Client: The target is a RES domain-containing protein, and the site mixes aromatic and aliphatic side chains with acidic and other polar ones. How does a nanobody cover the oily parts without stranding polar groups away from water?

The target sequence is: MYVTVKIYRLAKTTYINDLSGEGSSMYSGRWNRQGDALLYFSEHLSLCVLELLTRINYEFLATDYSFIEAEVPSSLILALKNPESISEKWRSYPPISDTKDYGSYWIENNKTLCLAVPSAVLPDENNILVNPNHPRFSELKIIKKSVLDIDSRVL

The starting nanobody is: EVQLQASGGGLVQAGGSLRLSCAASGRTLSRSILAWFRQAPGKEREFVTAINWDSGSTSYTDSVKGRFTISRDNAKNTVYLEMNSLKPEDTAVYYCATRFSGLKESLSDEETYMYWGQGTQVTVSS

Co-folded model of the target and the binder:
Amino acid sequence: MYVTVKIYRLAKTTYINDLSGEGSSMYSGRWNRQGDALLYFSEHLSLCVLELLTRINYEFLATDYSFIEAEVPSSLILALKNPESISEKWRSYPPISDTKDYGSYWIENNKTLCLAVPSAVLPDENNILVNPNHPRFSELKIIKKSVLDIDSRVL
Amino acid sequence: EVQLQASGGGLVQAGGSLRLSCAASGRTLSRSILAWFRQAPGKEREFVTAINWDSGSTSYTDSVKGRFTISRDNAKNTVYLEMNSLKPEDTAVYYCATRFSGLKESLSDEETYMYWGQGTQVTVSS
């Protein structure tokens, strides 16, 4: 019996259909190095929005963002329970090499489709990293795609 | 995906020697620690030794220092455990395992190891 979990991805509408991870491979992030193809999901759509607001000026949060709601088998998610085991500074800005190296290690080992990591923004919740080159990537099932509709008072 | 194959176990008299191999396949071992653990009958599995694949740095539990040597062969993606001056208390199933090298937890913390090989039996007769 499969248990599935819902995960969410937020991106500019022009890029939302690109599930290659090419965008992330052009830049390093907290959990990846340049050259690592990676898709950034969160366990909640609201967390996606919160994460986005750390990267863009709220005045430019326009209606040109879209989200994907997807399901993945829970058995294909590896959880990093204690990011402090890598570094007590795992939440620092800018991101440090220690977490980038762990992400590259996970991608290269390719054991699981997904890696759940605590959000540096809101550590009680997880971001869900997805390896688009994993042989079981087709088990990520898109349930819904929509233009993000969020109240302008959040801005 | 990394697959680990441990081999080289057997029956040996006390004072004898054995060489274990742990062959890794599927992926590079960069950023990895490879370790040997052992489990004697009726006992919990315990850490024996580890090597950092990138740096070559090694660590040993006290009871095997001076008798066991861990090494690696980059070309064969293989880690070796040379066991000398074997004692009956070395009798165990020996397991190789690998983890991310950047973790701060003790090398003995089994939960930090992502891949485990099948064990190989070492029996030291008195």

Consultant: We can compare each mutant with the incumbent, the best design so far. Every structure and effect here is a computed prediction, with no laboratory measurement behind it. Substitutions are always in the binder, and numbering runs sequentially along each chain, not by an antibody scheme.

Client: What does Arg27→Gln + Glu105→Phe do?

Consultant: It is predicted to destabilize the complex. In the starting design, Arg27 in CDR1 rests against target Asn109, and Glu105 in CDR3 hydrogen-bonds to target Ser85. The mutant cannot be placed reliably, so neither substitution can be singled out.

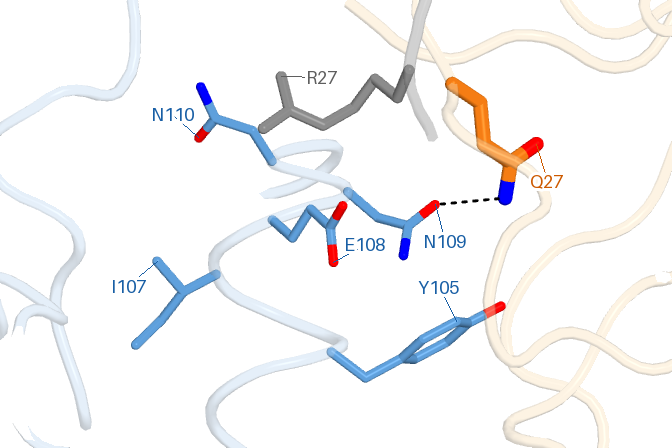
Arg27→Gln near target Tyr105, Glu108 and Asn109, with the old side chain gray, the new one orange and target residues blue. These views use one predicted model apiece and draw its polar contacts as dashes; the description keeps to bonds found in a majority of the models.

Client: And Tyr115→Asn, in CDR3?

Consultant: This is predicted to stabilize the complex greatly, and it becomes the incumbent. The tyrosine lies against target Asn109 and Lys111 and bonds to the Asn109 backbone. Asparagine simply hydrogen-bonds to Asn109, while binder Glu1 settles against Lys111 and binder Met114 reaches target Leu78. Some contacts are lost, but the smaller residue may let its neighbors fit better.

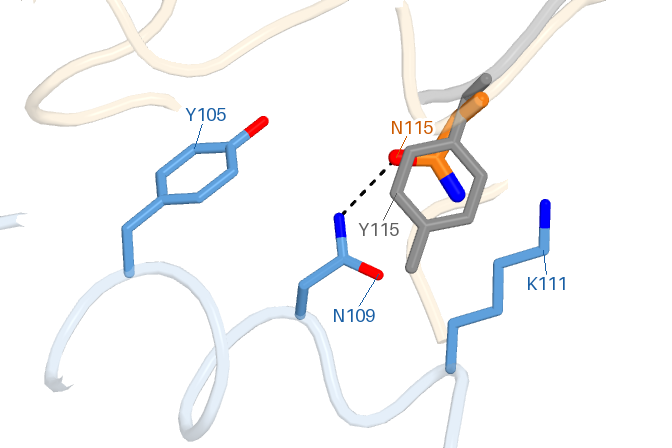
Tyr115→Asn beside target Tyr105, Asn109 and Lys111.

Client: What about Leu103→Phe + Glu105→Asp, in the same loop?

Consultant: The pair is predicted to stabilize the complex and is carried forward. Leu103 only grazes target Ser85, Ile86 and Tyr102, whereas phenylalanine packs against them and Leu80. Asp105 gives up the hydrogen bond to target Ser85. Fuller coverage of the hydrophobic patch is the likely benefit, though the substitutions are not separated.

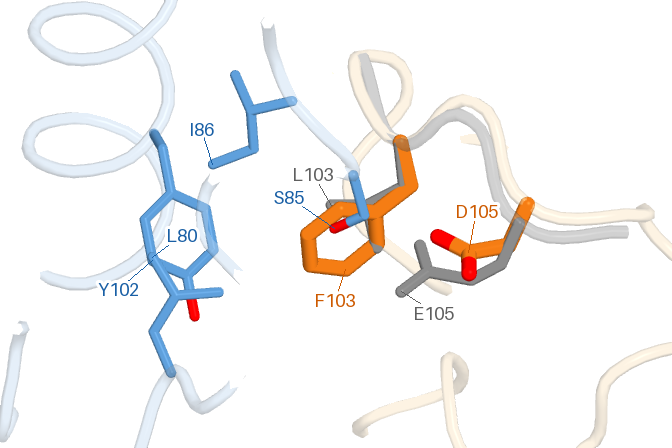
Leu103→Phe + Glu105→Asp with target Leu80, Ser85, Ile86 and Tyr102.

Client: How does Phe100→Arg + Asp105→Thr fare?

Consultant: Strong destabilization is predicted. Phe100, in CDR3, nestles among target Ile86, Asp101, Tyr102 and Tyr105. Arginine forms a salt bridge with target Glu108 but leaves Ile86 and Tyr102, and the binder shifts. Thr105 meets target Ser85 and Ile86, yet the new contacts apparently cannot replace the ring's packing.

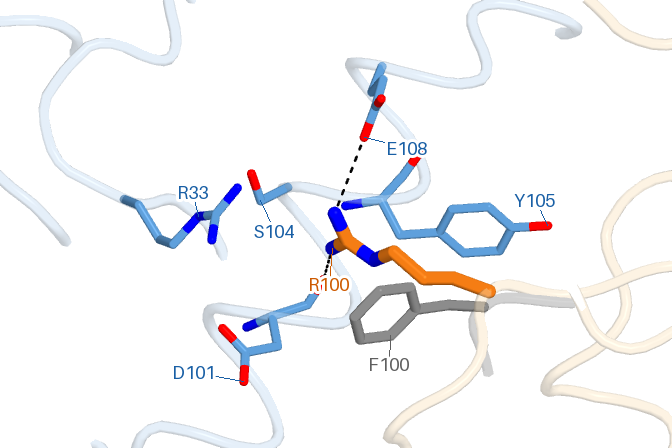
Phe100→Arg near target Asp101, Tyr105 and Glu108, with the old binder laid onto the new pose.

Client: And Phe100→Thr + Gly102→Tyr?

Consultant: This is predicted to destabilize the complex severely, and no dependable pose emerges. Threonine is probably too small for the ring's place, while tyrosine may crowd a spot where glycine just skims target Ser85 and Ile86.

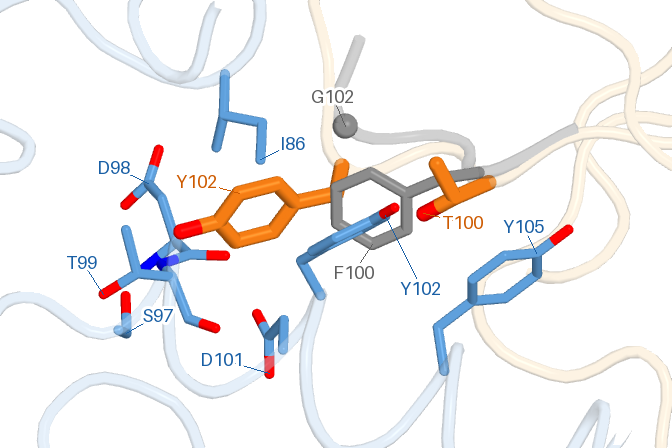
Phe100→Thr + Gly102→Tyr laid onto the incumbent's pose, near target Ile86, Asp98, Tyr102 and Tyr105.

Client: What happens with Phe100→Leu + Gly102→Ala?

Consultant: Again the predicted destabilization is large. Both changes are chemically mild, but the binder's position becomes uncertain. This pair alone cannot distinguish losing the ring from adding a methyl near target Ile86.

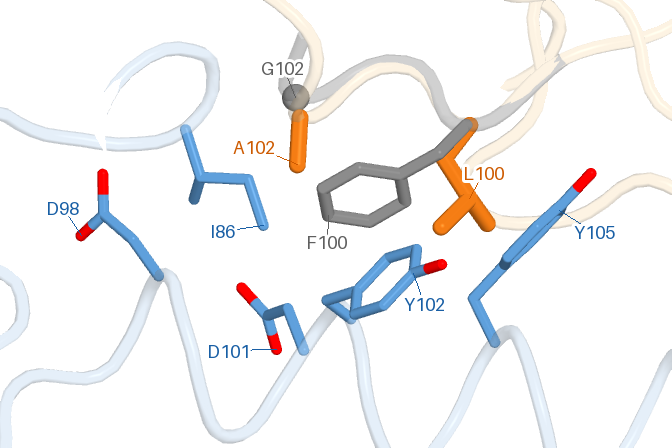
Phe100→Leu + Gly102→Ala laid onto the incumbent's pose, near target Ile86, Tyr102 and Tyr105.

Client: What about Met114→Thr, in CDR3?

Consultant: It is predicted to destabilize the complex. Methionine stretches across target Leu78, Tyr105, Asn109 and Lys111. Threonine keeps the backbone hydrogen bond to Lys111 and adds a bond to Tyr105, which in this setting seems not to repay the lost packing.

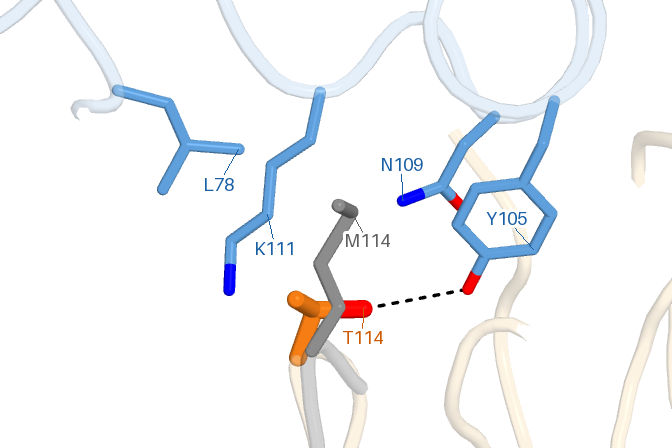
Met114→Thr among target Leu78, Tyr105, Asn109 and Lys111.

Client: And Ser30→Asn + Asn115→Thr?

Consultant: The prediction is a less stable complex. Position 30, in CDR1, only brushes the target with either residue. Thr115 loses the hydrogen bond to target Asn109, plausibly because its hydroxyl has less reach than the amide, though either substitution could contribute.

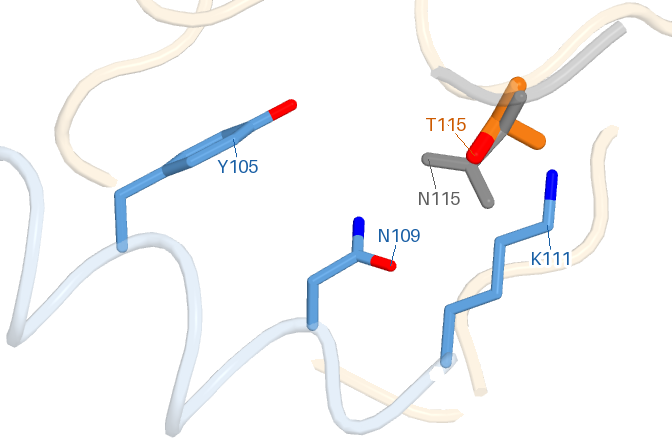
Asn115→Thr beside target Tyr105, Asn109 and Lys111.

Client: What does Phe100→Leu do alone?

Consultant: It is predicted to destabilize the complex sharply, leaving no trustworthy pose. This isolates binder position 100, where being hydrophobic is evidently not enough. A broad, flat ring probably fits against target Tyr102 and Tyr105 in a way that branched leucine cannot.

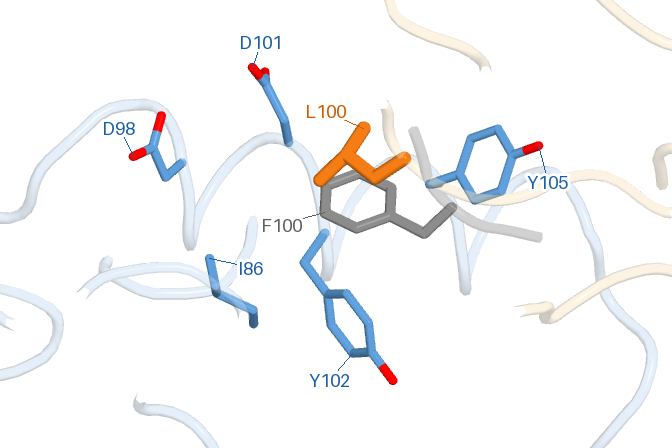
Phe100→Leu with target Ile86, Asp101, Tyr102 and Tyr105.

Client: How about Arg99→Tyr + Met114→Trp?

Consultant: A large destabilization is predicted. Arg99, in CDR3, has only glancing contact with target Tyr105, and rigid tryptophan may not fit where methionine lies. Without a credible pose, that remains conjecture.

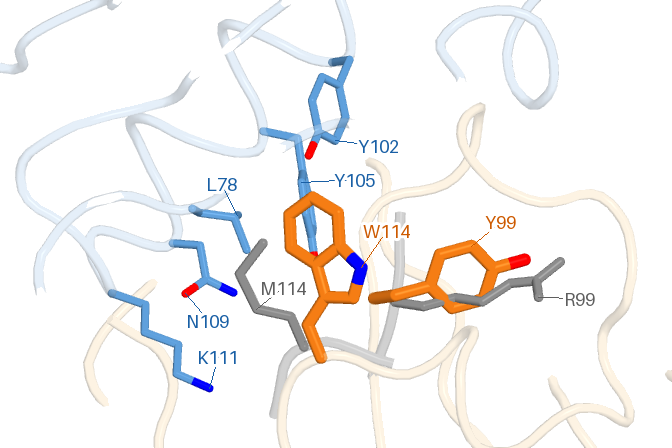
Arg99→Tyr + Met114→Trp laid onto the incumbent's pose, near target Leu78, Tyr105 and Lys111.

Client: And Lys104→Tyr + Met114→Val?

Consultant: These are predicted to destabilize the complex greatly. Lys104, in CDR3, pairs backbone to backbone with target Ser85, and valine lacks methionine's reach toward target Leu78. The mutant's placement is too uncertain to show what matters.

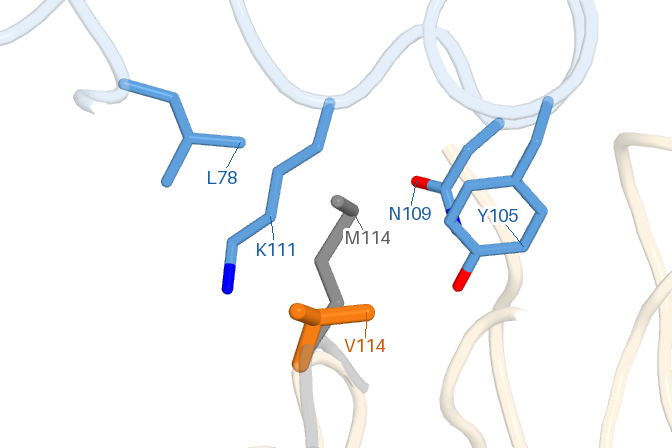
Met114→Val laid onto the incumbent's pose, near target Leu78, Tyr105, Asn109 and Lys111.

Client: What comes of Arg31→Ile + Gly102→Leu?

Consultant: The mutant is predicted to destabilize the complex. Arg31, in CDR1, forms a salt bridge with target Asp101, despite the like charge of target Arg33 nearby. Isoleucine still touches Asp101 but cannot pair with its charge. Leu102 gains contact with target Asp98, so both hydrophobic side chains meet acids, probably a poor match.

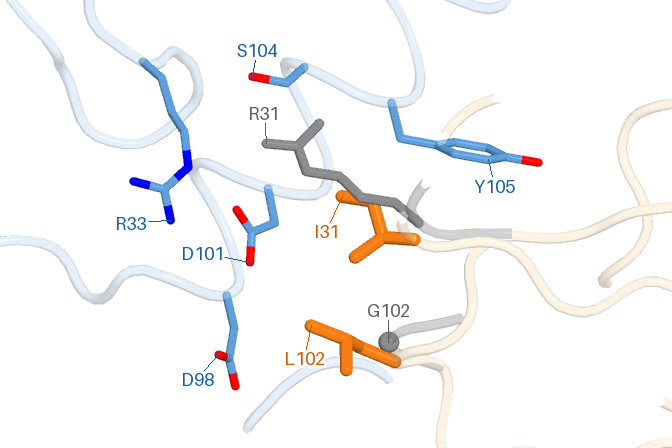
Arg31→Ile + Gly102→Leu near target Arg33, Asp98 and Asp101.

Client: And Asp105→Glu + Met114→Arg?

Consultant: Predicted stability falls steeply, with no reliable pose. Earlier incumbents accommodate Glu105, so suspicion falls on arginine, which would bring positive charge close to target Lys111. The pair does not prove it.

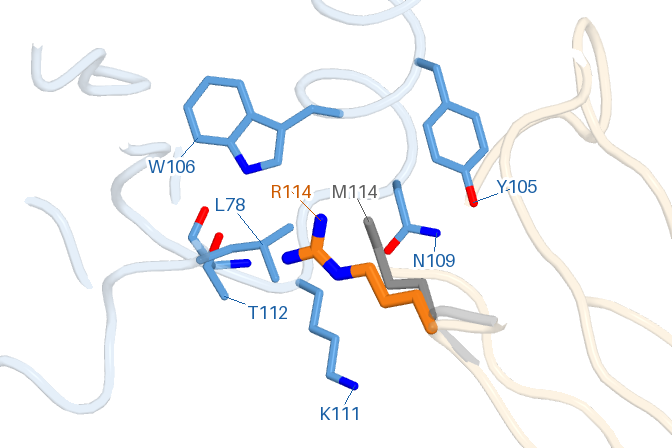
Met114→Arg laid onto the incumbent's pose, near target Leu78, Tyr105 and Lys111.

Client: What about Ser32→Asp + Met114→Thr?

Consultant: Together they are predicted to stabilize the complex, giving a new incumbent. Ser32, in CDR1, hardly reaches target Tyr105, whereas aspartate packs against it and hydrogen-bonds to it. Binder Arg27 also gains a bond to that tyrosine, and binder Glu1 takes over from Val2 in pairing with the backbone of target Asn109. Thr114 sheds methionine's packing but keeps its backbone bond to target Lys111. Since Met114→Thr alone is unfavorable, Asp32 appears to supply the gain, either by itself or in cooperation with threonine.

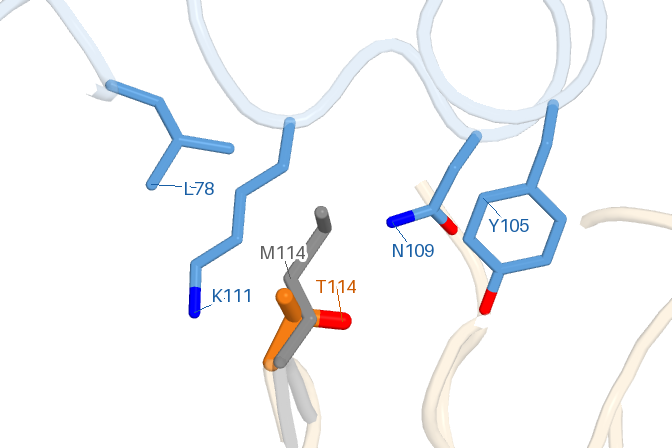
Met114→Thr with target Leu78, Tyr105, Asn109 and Lys111.

Client: How does Arg27→Leu + Lys104→Ser fare?

Consultant: It is predicted to destabilize the complex markedly. Leucine cannot make arginine's hydrogen bonds to target Tyr105 and Asn109, and the binder's N-terminus loses its hold on Asn109 and Lys111. Ser104 preserves the backbone pairing with target Ser85, though not the bond to Ile86, so position 27 is the likelier cause.

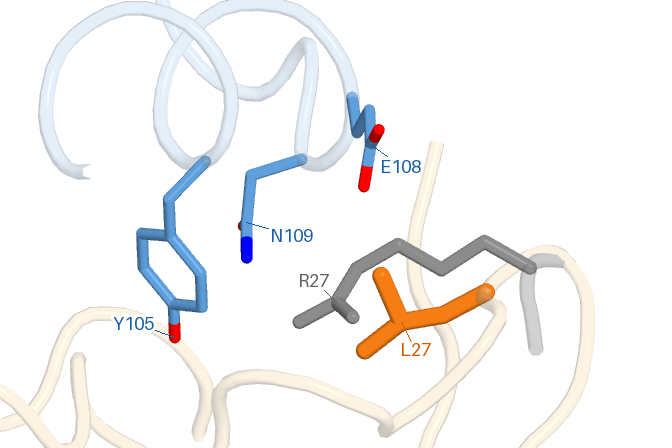
Arg27→Leu near target Tyr105, Glu108 and Asn109.

Client: And Ile33→Thr?

Consultant: Predicted stability is essentially unchanged, and the incumbent stays. Neither residue at this CDR1 position makes lasting contact with the target.

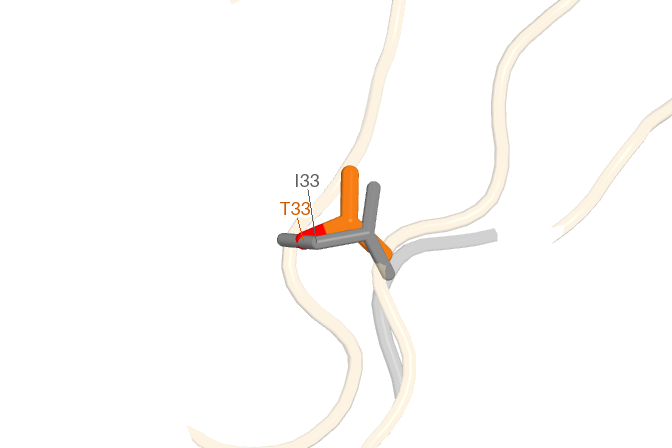
Ile33→Thr, with no target residue close enough to be drawn.

Client: What does Arg27→Ile + Gly102→Leu do?

Consultant: This pair is predicted to destabilize the complex strongly. Isoleucine leans on target Glu108 instead of bonding to Tyr105 and Asn109, and Leu102 meets target Asp98. The binder's N-terminal contacts vanish again, suggesting that Arg27 supports that polar network, although Leu102 may share the blame.

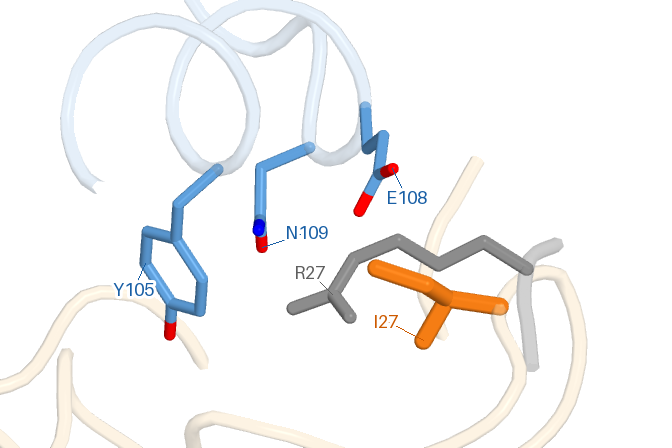
Arg27→Ile near target Tyr105, Glu108 and Asn109.

Client: Which design comes out best overall?

Consultant: The one carrying Ser32→Asp + Leu103→Phe + Glu105→Asp + Met114→Thr + Tyr115→Asn. It is predicted to form a far more stable complex than the starting nanobody, with a confidently modelled interface.

Its sequence is: EVQLQASGGGLVQAGGSLRLSCAASGRTLSRDILAWFRQAPGKEREFVTAINWDSGSTSYTDSVKGRFTISRDNAKNTVYLEMNSLKPEDTAVYYCATRFSGFKDSLSDEETYTNWGQGTQVTVSS

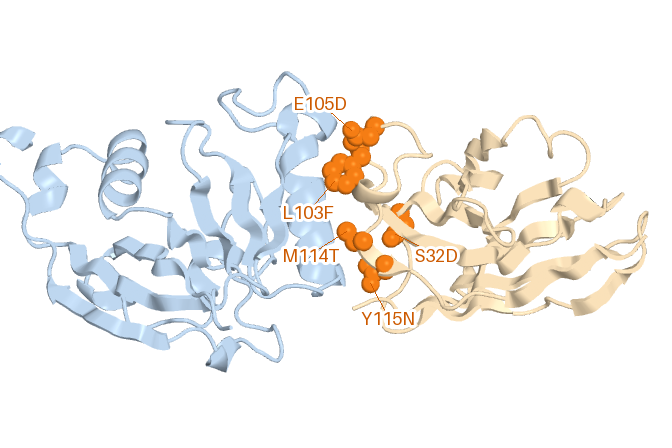
The whole final complex, with the target pale blue, the binder pale orange and side chains that differ from the start as orange spheres.

Client: So what does this target want from a binder?

Consultant: The predictions favor aromatic packing bordered by hydrogen bonds. Binder Phe100 and Phe103 together cover target Leu80, Ile86, Tyr102 and Tyr105, with the clearest evidence for the ring at 100. Around them, binder Arg27 and Asp32 bond to target Tyr105, binder Arg31 pairs with target Asp101, and a small amide at 115 joins Arg27 and the N-terminus in holding target Asn109. Binder positions 104 and 114 bond through their backbones to target Ser85 and Lys111, and in this design binder Asp105 also bonds to Ser85.

The predictions argue against giving up the ring at 100 or restoring tyrosine at 115. More tentatively, because the evidence comes from pairs, they disfavor aliphatic residues at 27 and 31, anything larger than glycine at 102, and tryptophan, valine or arginine at 114. Threonine at 114 is favored only alongside Asp32, so a substitution is best judged together with its partners at the interface.